A tyrosine in a loop stands out at this site on the DUF1801 domain-containing protein from Boseongicola sp., with side chains from two helices of a 70-residue minibinder gathered around it. Beside it lie strands carrying a methionine, a second tyrosine and an arginine.

The target: MVKYTAETPQAYLSELDEDWRKERLLAIRAIIQDTVPELSEGIAYGMLGFERDGSVFCHLNAQRAFVGLYLGDVARLDPDGELTSDLNVGKGCIRVRKSDDLDVLRTLIELKADLPDDTGGC

The starting binder: SNVTKLKTLRAKARKLGEYDLAELISIFLGDAEEIANGTITGENAREVKPEIEPYIEVWTEIIARKAAAQ

Folding the sequences together gives this model.
Amino acid sequence: MVKYTAETPQAYLSELDEDWRKERLLAIRAIIQDTVPELSEGIAYGMLGFERDGSVFCHLNAQRAFVGLYLGDVARLDPDGELTSDLNVGKGCIRVRKSDDLDVLRTLIELKADLPDDTGGC
Amino acid sequence: SNVTKLKTLRAKARKLGEYDLAELISIFLGDAEEIANGTITGENAREVKPEIEPYIEVWTEIIARKAAAQ
Repeated sequence: MVKYTAETPQAYLSELDEDWRKERLLAIRAIIQDTVPELSEGIAYGMLGFERDGSVFCHLNAQRAFVGLYLGDVARLDPDGELTSDLNVGKGCIRVRKSDDLDVLRTLIELKADLPDDTGGC
Repeated sequence: SNVTKLKTLRAKARKLGEYDLAELISIFLGDAEEIANGTITGENAREVKPEIEPYIEVWTEIIARKAAAQ
């Protein structure tokens, strides 16, 4: 698998295995683009990157066991943990599994979009 | 170790002003530290660990290119 060296989003997507991870990645990508249509999509640091006004908004990648959504510090978006209680949350990432509810991700993306661009990347 | 490699990469990224990359490295470093200290074990470790080394390779190359450009 050569996704780590892809230079365009199209190349990255074409190199993904055709399984639930790709299906979920594409669904999350659509949520990102629908929710924050001003974002510019590219490749950054070996994954899909989304930017607004020259600032990093988030990154998205397919990993061996999950889809990684990197929104920055999740505790800023969900300080009481209620939105993400059923999600696998790491430091600055959400590890999206096969059966996770994607509607929560739309809410988190909306919350981040309302933050100033200088509040941190990922 | 992956922890040592990630700490080195993060320091290099910060020195180059690559702060967005340094933040991503910090996220992966947290995962590597939790695997190393036993906070993440078993199936969870098997899920997280396989992506760490490929990204160390990718980020090493990115940092080397940016360092050479200075």

All structures here are computed, and every effect on binding is a prediction that no experiment has checked. Each design makes swaps in the reference, the best binder so far.

## Design 1: E23→Q, P50→Q, E51→H

Binder E23 rests against target C122 and P50 against target R64, while E51, on helix 3, hydrogen-bonds to target Y4 and the R64 backbone. With all three swapped, the design is predicted to fall far short of the reference. H51 bonds to target Q63 and Y70 instead, and both glutamines make only glancing contact. Losing the glutamate may be the cost, though this design cannot separate the swaps.

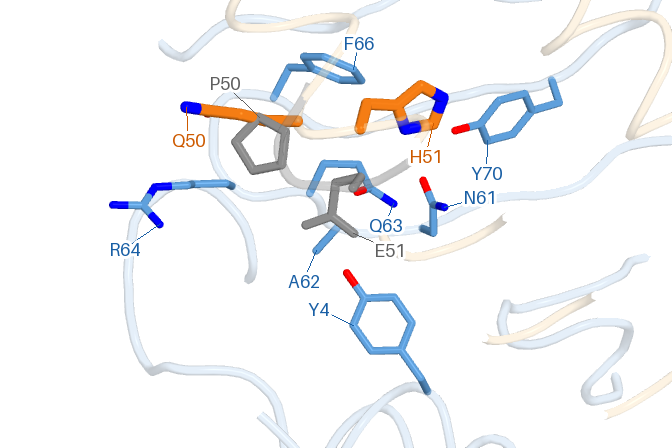
E51→H and P50→Q near target Y4, Q63, R64 and Y70, with old side chains gray, new ones orange and target residues blue. These views use one predicted model apiece and draw its polar contacts as dashes; the text counts only contacts that most of the models share.

## Design 2: E47→M, E51→Y

Binder E47 lies against target A65, one turn from the hydrogen-bonding E51. Predicted binding after these swaps is far worse than the reference's. Both new side chains reach target F66, but Y51 makes neither of the glutamate's hydrogen bonds. Extra packing seems a poor substitute for polar contacts here.

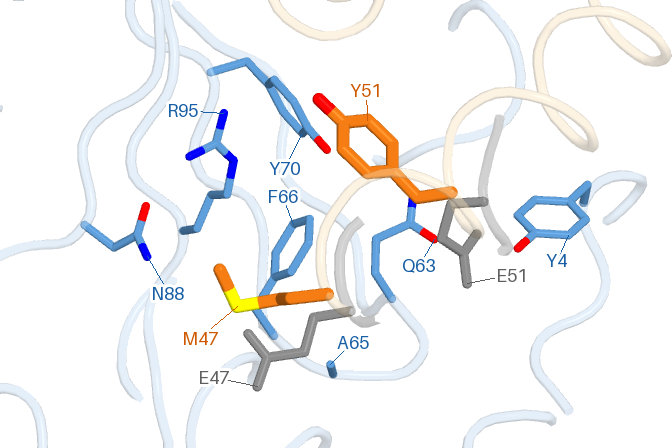
E51→Y and E47→M beside target Q63, A65 and F66.

## Design 3: E23→N, V58→I, W59→Y

Binder E23 touches target C122, V58 touches target Y4, and W59 lies against target Y45 and bonds to its backbone. Consider these conservative swaps together, and modelled binding worsens. I58 and Y59 keep the old contacts, while N23 only grazes target G121, and binder F28 loses target Y70. Looser packing along helix 2 may be responsible.

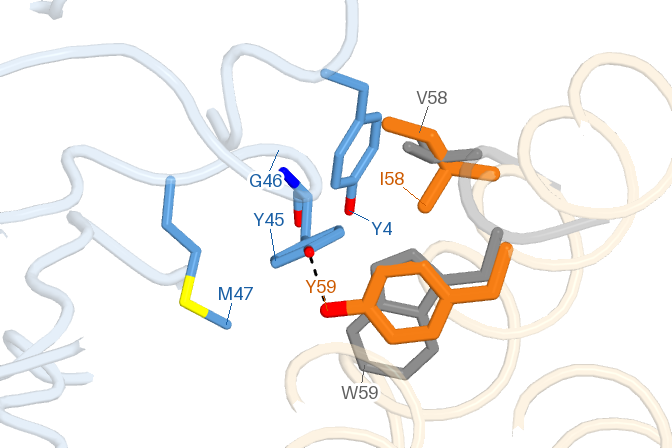
W59→Y and V58→I with target Y4, Y45, G46 and M47.

## Design 4: E51→H

This swap alone replaces the binder glutamate that bonds to target Y4 and the R64 backbone. Were the binder to take it on, the expected result would be a large loss of binding. H51 sits against target Q63 and F66 without hydrogen bonds. The swap could thus account for design 1, and suggests that a ring cannot stand in for the flexible carboxylate.

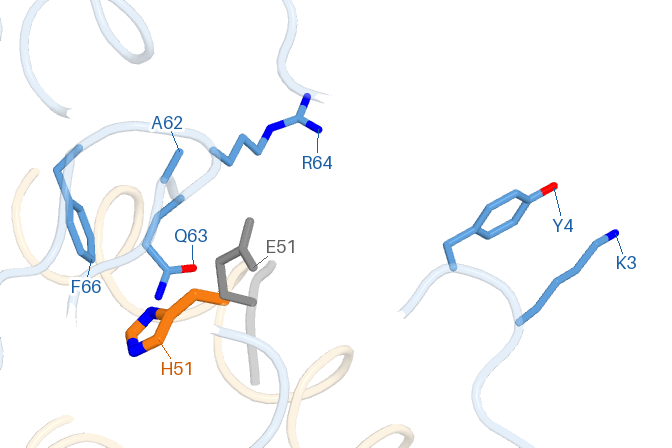
E51→H among target Y4, Q63, R64 and F66.

## Design 5: Y55→Q

Binder Y55, on helix 3, contacts target Y4, G46 and M47, bonding to N61 and the G46 backbone. The glutamine version is predicted to outperform the reference, and replaces it. Q55 bonds to target Q63, and binder E18 and N44 gain bonds to target Y45 and N88. Binder E51 trades target Y4 for the A65 backbone, so its Y4 bond appears dispensable. The slimmer side chain may let its neighbours settle better.

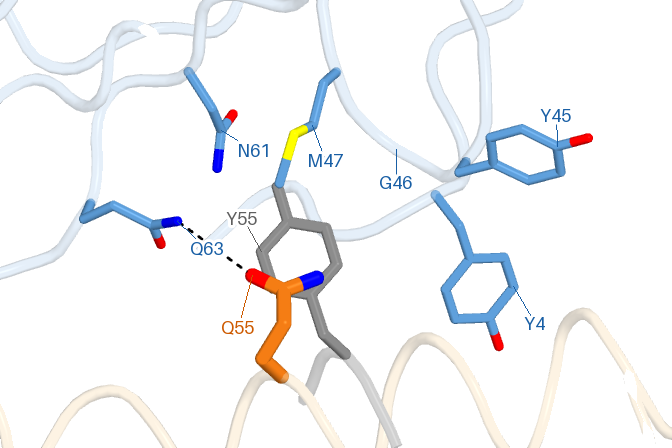
Y55→Q with target Y4, G46, M47, N61 and Q63.

## Design 6: D31→S

Binder D31, on helix 2, forms a salt bridge with target R95. Computed binding after the swap is worse than the reference's. S31 still hydrogen-bonds to the arginine, and binder E34 picks up a salt bridge to it, but apparently neither makes up for a charge at position 31.

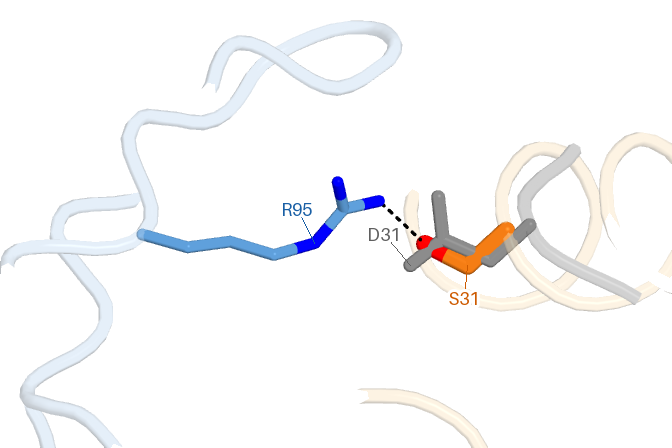
D31→S beside target R95.

## Design 7: D20→L

Consider leucine in place of binder D20, which lies on helix 2 against target Y45 and V56. It sharply worsens predicted binding. L20 touches the same pair, while binder Q55 loses its bond to target Q63 and I27 leaves target C93. The local contacts do not explain so large a drop.

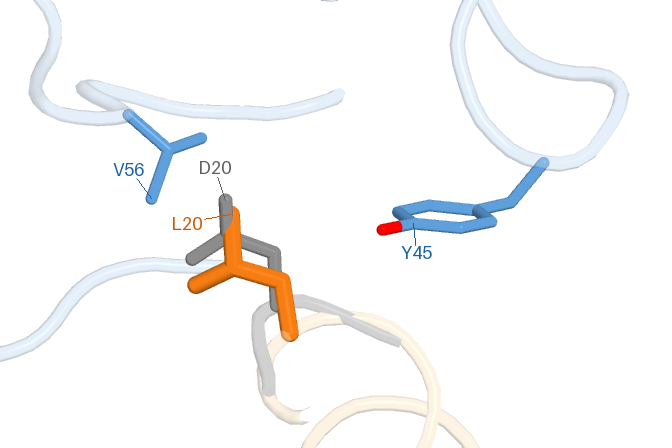
D20→L with target Y45 and V56.

## Design 8: G30→S, N44→T

Binder G30, on helix 2, has no lasting target contact, and N44, on helix 3, bonds to target N88. Were the binder to adopt both swaps, predicted binding would improve, so both are carried forward. S30 reaches target K91 and T44 keeps the N88 bond. The added contact may help, as may a helix steadied by losing glycine, but neither swap is tested alone.

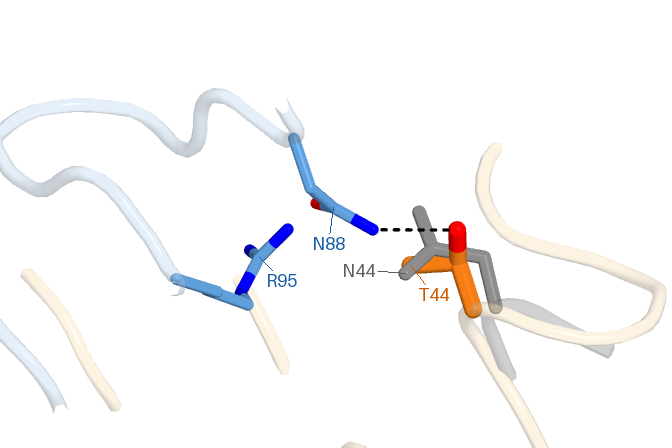
N44→T near target N88 and R95.

## Design 9: L21→Y, L24→R, P50→E

Both binder leucines lean on target Y45, L24 also meets target H59 and Y70, and P50 grazes target R64. This set is predicted to underperform the reference by a wide margin. No reliable placement of the binder emerges, so there are no new contacts to read. A charge forced into L24's enclosed position is a plausible cause.

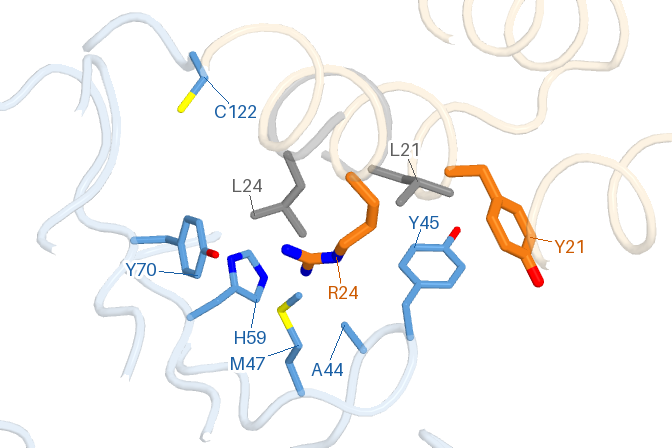
L24→R and L21→Y with target Y45, H59 and Y70.

## Design 10: I40→R, E61→Q, K66→S

Binder loop residue I40 brushes target R95, E61 brushes target K3, and K66 rests on target Y45. Modelled binding after these swaps is far poorer than the reference's. R40 brings a positive charge near target R95, Q61 only grazes target Y4, and S66 loses touch. Repulsion and lost packing may both contribute.

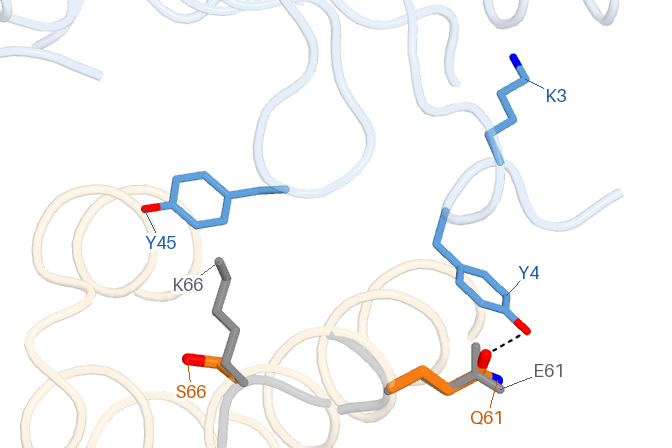
E61→Q and K66→S near target K3, Y4 and Y45.

## Design 11: S26→Y, V58→W

Consider larger rings at binder S26, which has no regular partner, and V58, which skims target K3, Y4 and Y45. They leave predicted binding about the same, and are not kept. Y26 meets target K91, and W58 covers target K3, Y4 and T5. More contact with these probably exposed residues seems to add little.

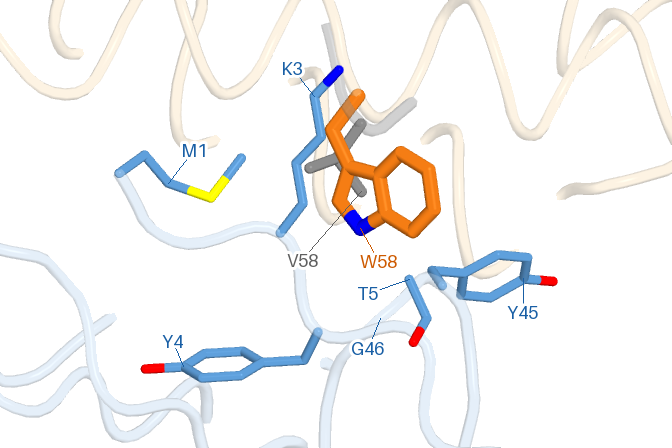
V58→W with target K3, Y4, T5 and Y45.

## Design 12: E18→A, R65→L

Binder E18 hydrogen-bonds to target Y45 from a loop, while R65 makes no stable target contact. With these swaps, the expected result would be a loss of binding. A18 cannot make that bond, L65 remains unengaged, and binder K66 slips off target Y45. A weaker hold on the tyrosine is the likely reason, though the swaps are not separated.

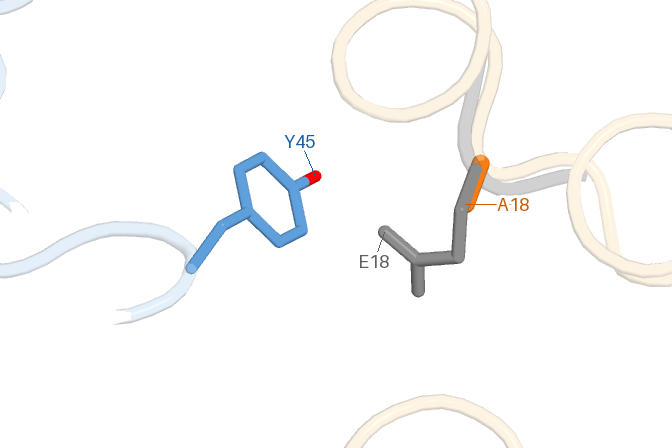
E18→A beside target Y45.

## Design 13: P50→A, P54→D, I62→E

Along binder helix 3, P50 grazes target R64, P54 has no consistent partner, and I62 lies against target Y45. The set outperforms the reference in prediction, and all three swaps are kept. D54 touches target V2 and forms a salt bridge with target R64, while A50 and E62 retain the old contacts. Binder L24 and F28 also gain target M47. The charge pair and a helix freed of two prolines could each help.

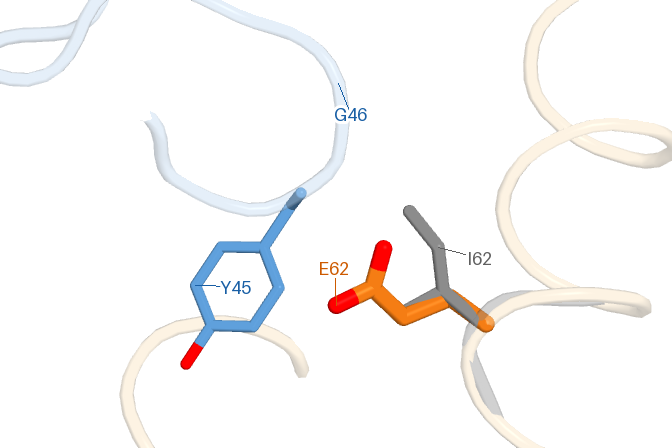
I62→E next to target Y45 and G46.

## Design 14: F28→R

Binder F28, on helix 2, sits against target M47 and Y70. Predicted binding after the swap is much worse than the reference's. R28 hydrogen-bonds to target Q63 and Y70 but comes close to target R95. Those bonds probably cannot repay the repulsion and the lost aromatic packing.

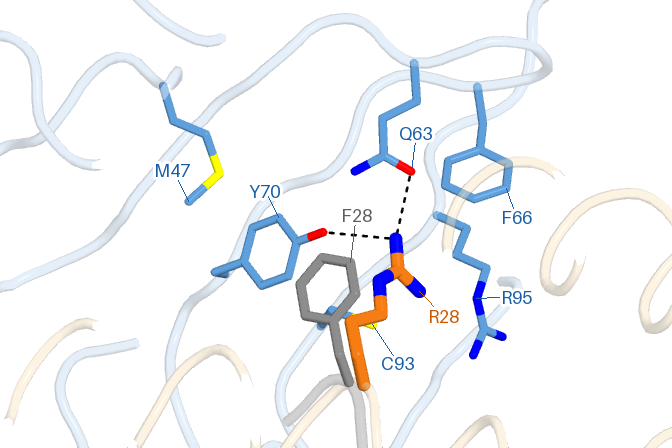
F28→R among target M47, Q63, Y70 and R95.

## Design 15: E62→D

Consider shortening binder E62, which rests on target Y45, by one carbon. Computed binding hardly changes, and the reference keeps its glutamate. D62 only just reaches the tyrosine, suggesting that close packing from this position matters little.

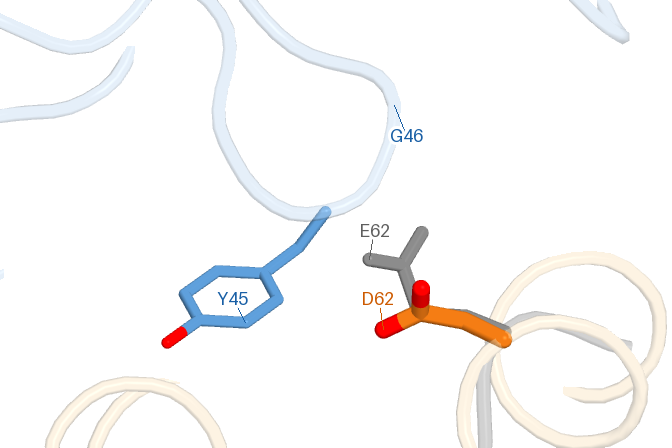
E62→D with target Y45 and G46.

## Design 16: E51→L, D54→P, E62→R

Binder E51 now bonds to target Y70, D54 pairs with target R64, and E62 touches target Y45. Were the binder to give up these three acids, the predicted loss would be large. The model finds no dependable pose, so contacts cannot explain it. The result does fit the earlier losses at position 51, and proline may also strain the helix.

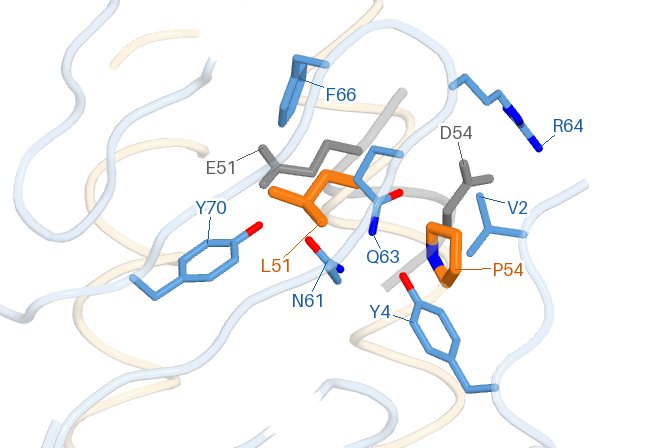
E51→L and D54→P with target V2, Q63, R64 and Y70.

## Design 17: L24→R, E57→R, E62→L

Binder L24 nestles among target Y45, M47, H59 and Y70, E57 pairs with target K3, and E62 touches target Y45. This set stands far below the reference in predicted binding. The binder shifts, with R24 meeting target Y4 and bonding to the Y45 backbone, L62 moving to target Y4, and R57 left unpartnered. As in design 9, arginine may not fit the leucine's place, though it is never tried alone.

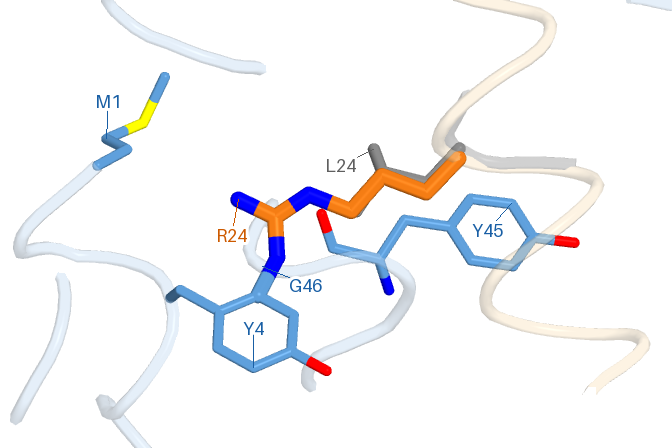
L24→R near target Y4, Y45 and G46, with the old binder laid onto the new pose.

## Design 18: I40→K, E57→P

Binder I40 lightly touches target R95, and E57 forms a salt bridge with target K3. Taking on both swaps would be expected to weaken binding. K40 puts a positive charge near target R95, as R40 did, and P57 loses the bridge. Either could hurt, as could a proline within helix 3.

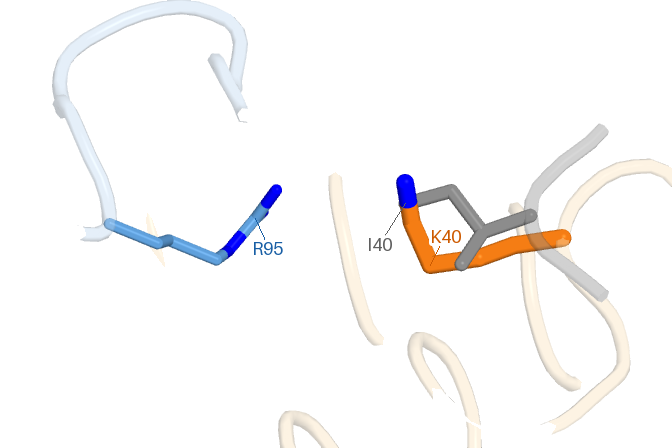
I40→K beside target R95.

## What the target wants

The best binder is design 13, which carries G30→S, N44→T, P50→A, P54→D, Y55→Q and I62→E. It is predicted to bind far better than the start, with a confidently modelled interface.

Its sequence: SNVTKLKTLRAKARKLGEYDLAELISIFLSDAEEIANGTITGETAREVKAEIEDQIEVWTEEIARKAAAQ

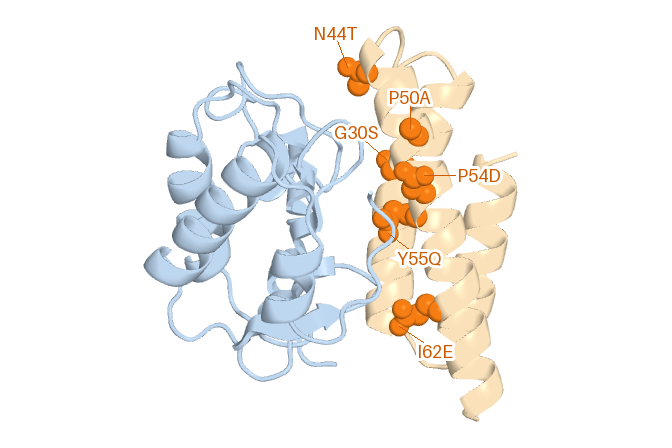
The final complex, with the target pale blue, the binder pale orange and side chains that differ from the start as orange spheres.

The predictions favor a nonpolar face on binder helix 2, where L21, L24, I27 and F28 together cover target Y45, M47, H59 and Y70. Binder E18, D20 and W59 also surround target Y45, and aspartate is much preferred to leucine at position 20.

Around that core they favor polar side chains: glutamate at binder 51, against target Q63, F66 and Y70, and glutamine over tyrosine at 55, bonding to target N61 and Q63. Binder acids meet the target's positive charges, D31 with R95, D54 with R64, and E57 and E61 with K3. Either acid serves at binder 62.

The clearest things to avoid in the binder are histidine at 51, arginine at 28, leucine at 20 and, less severely, serine at 31. Combined swaps also argue, less firmly, against tyrosine or leucine at 51, positive charge at 24 or 40, and prolines in helix 3. Added bulk at 26 and 58 brings no predicted gain.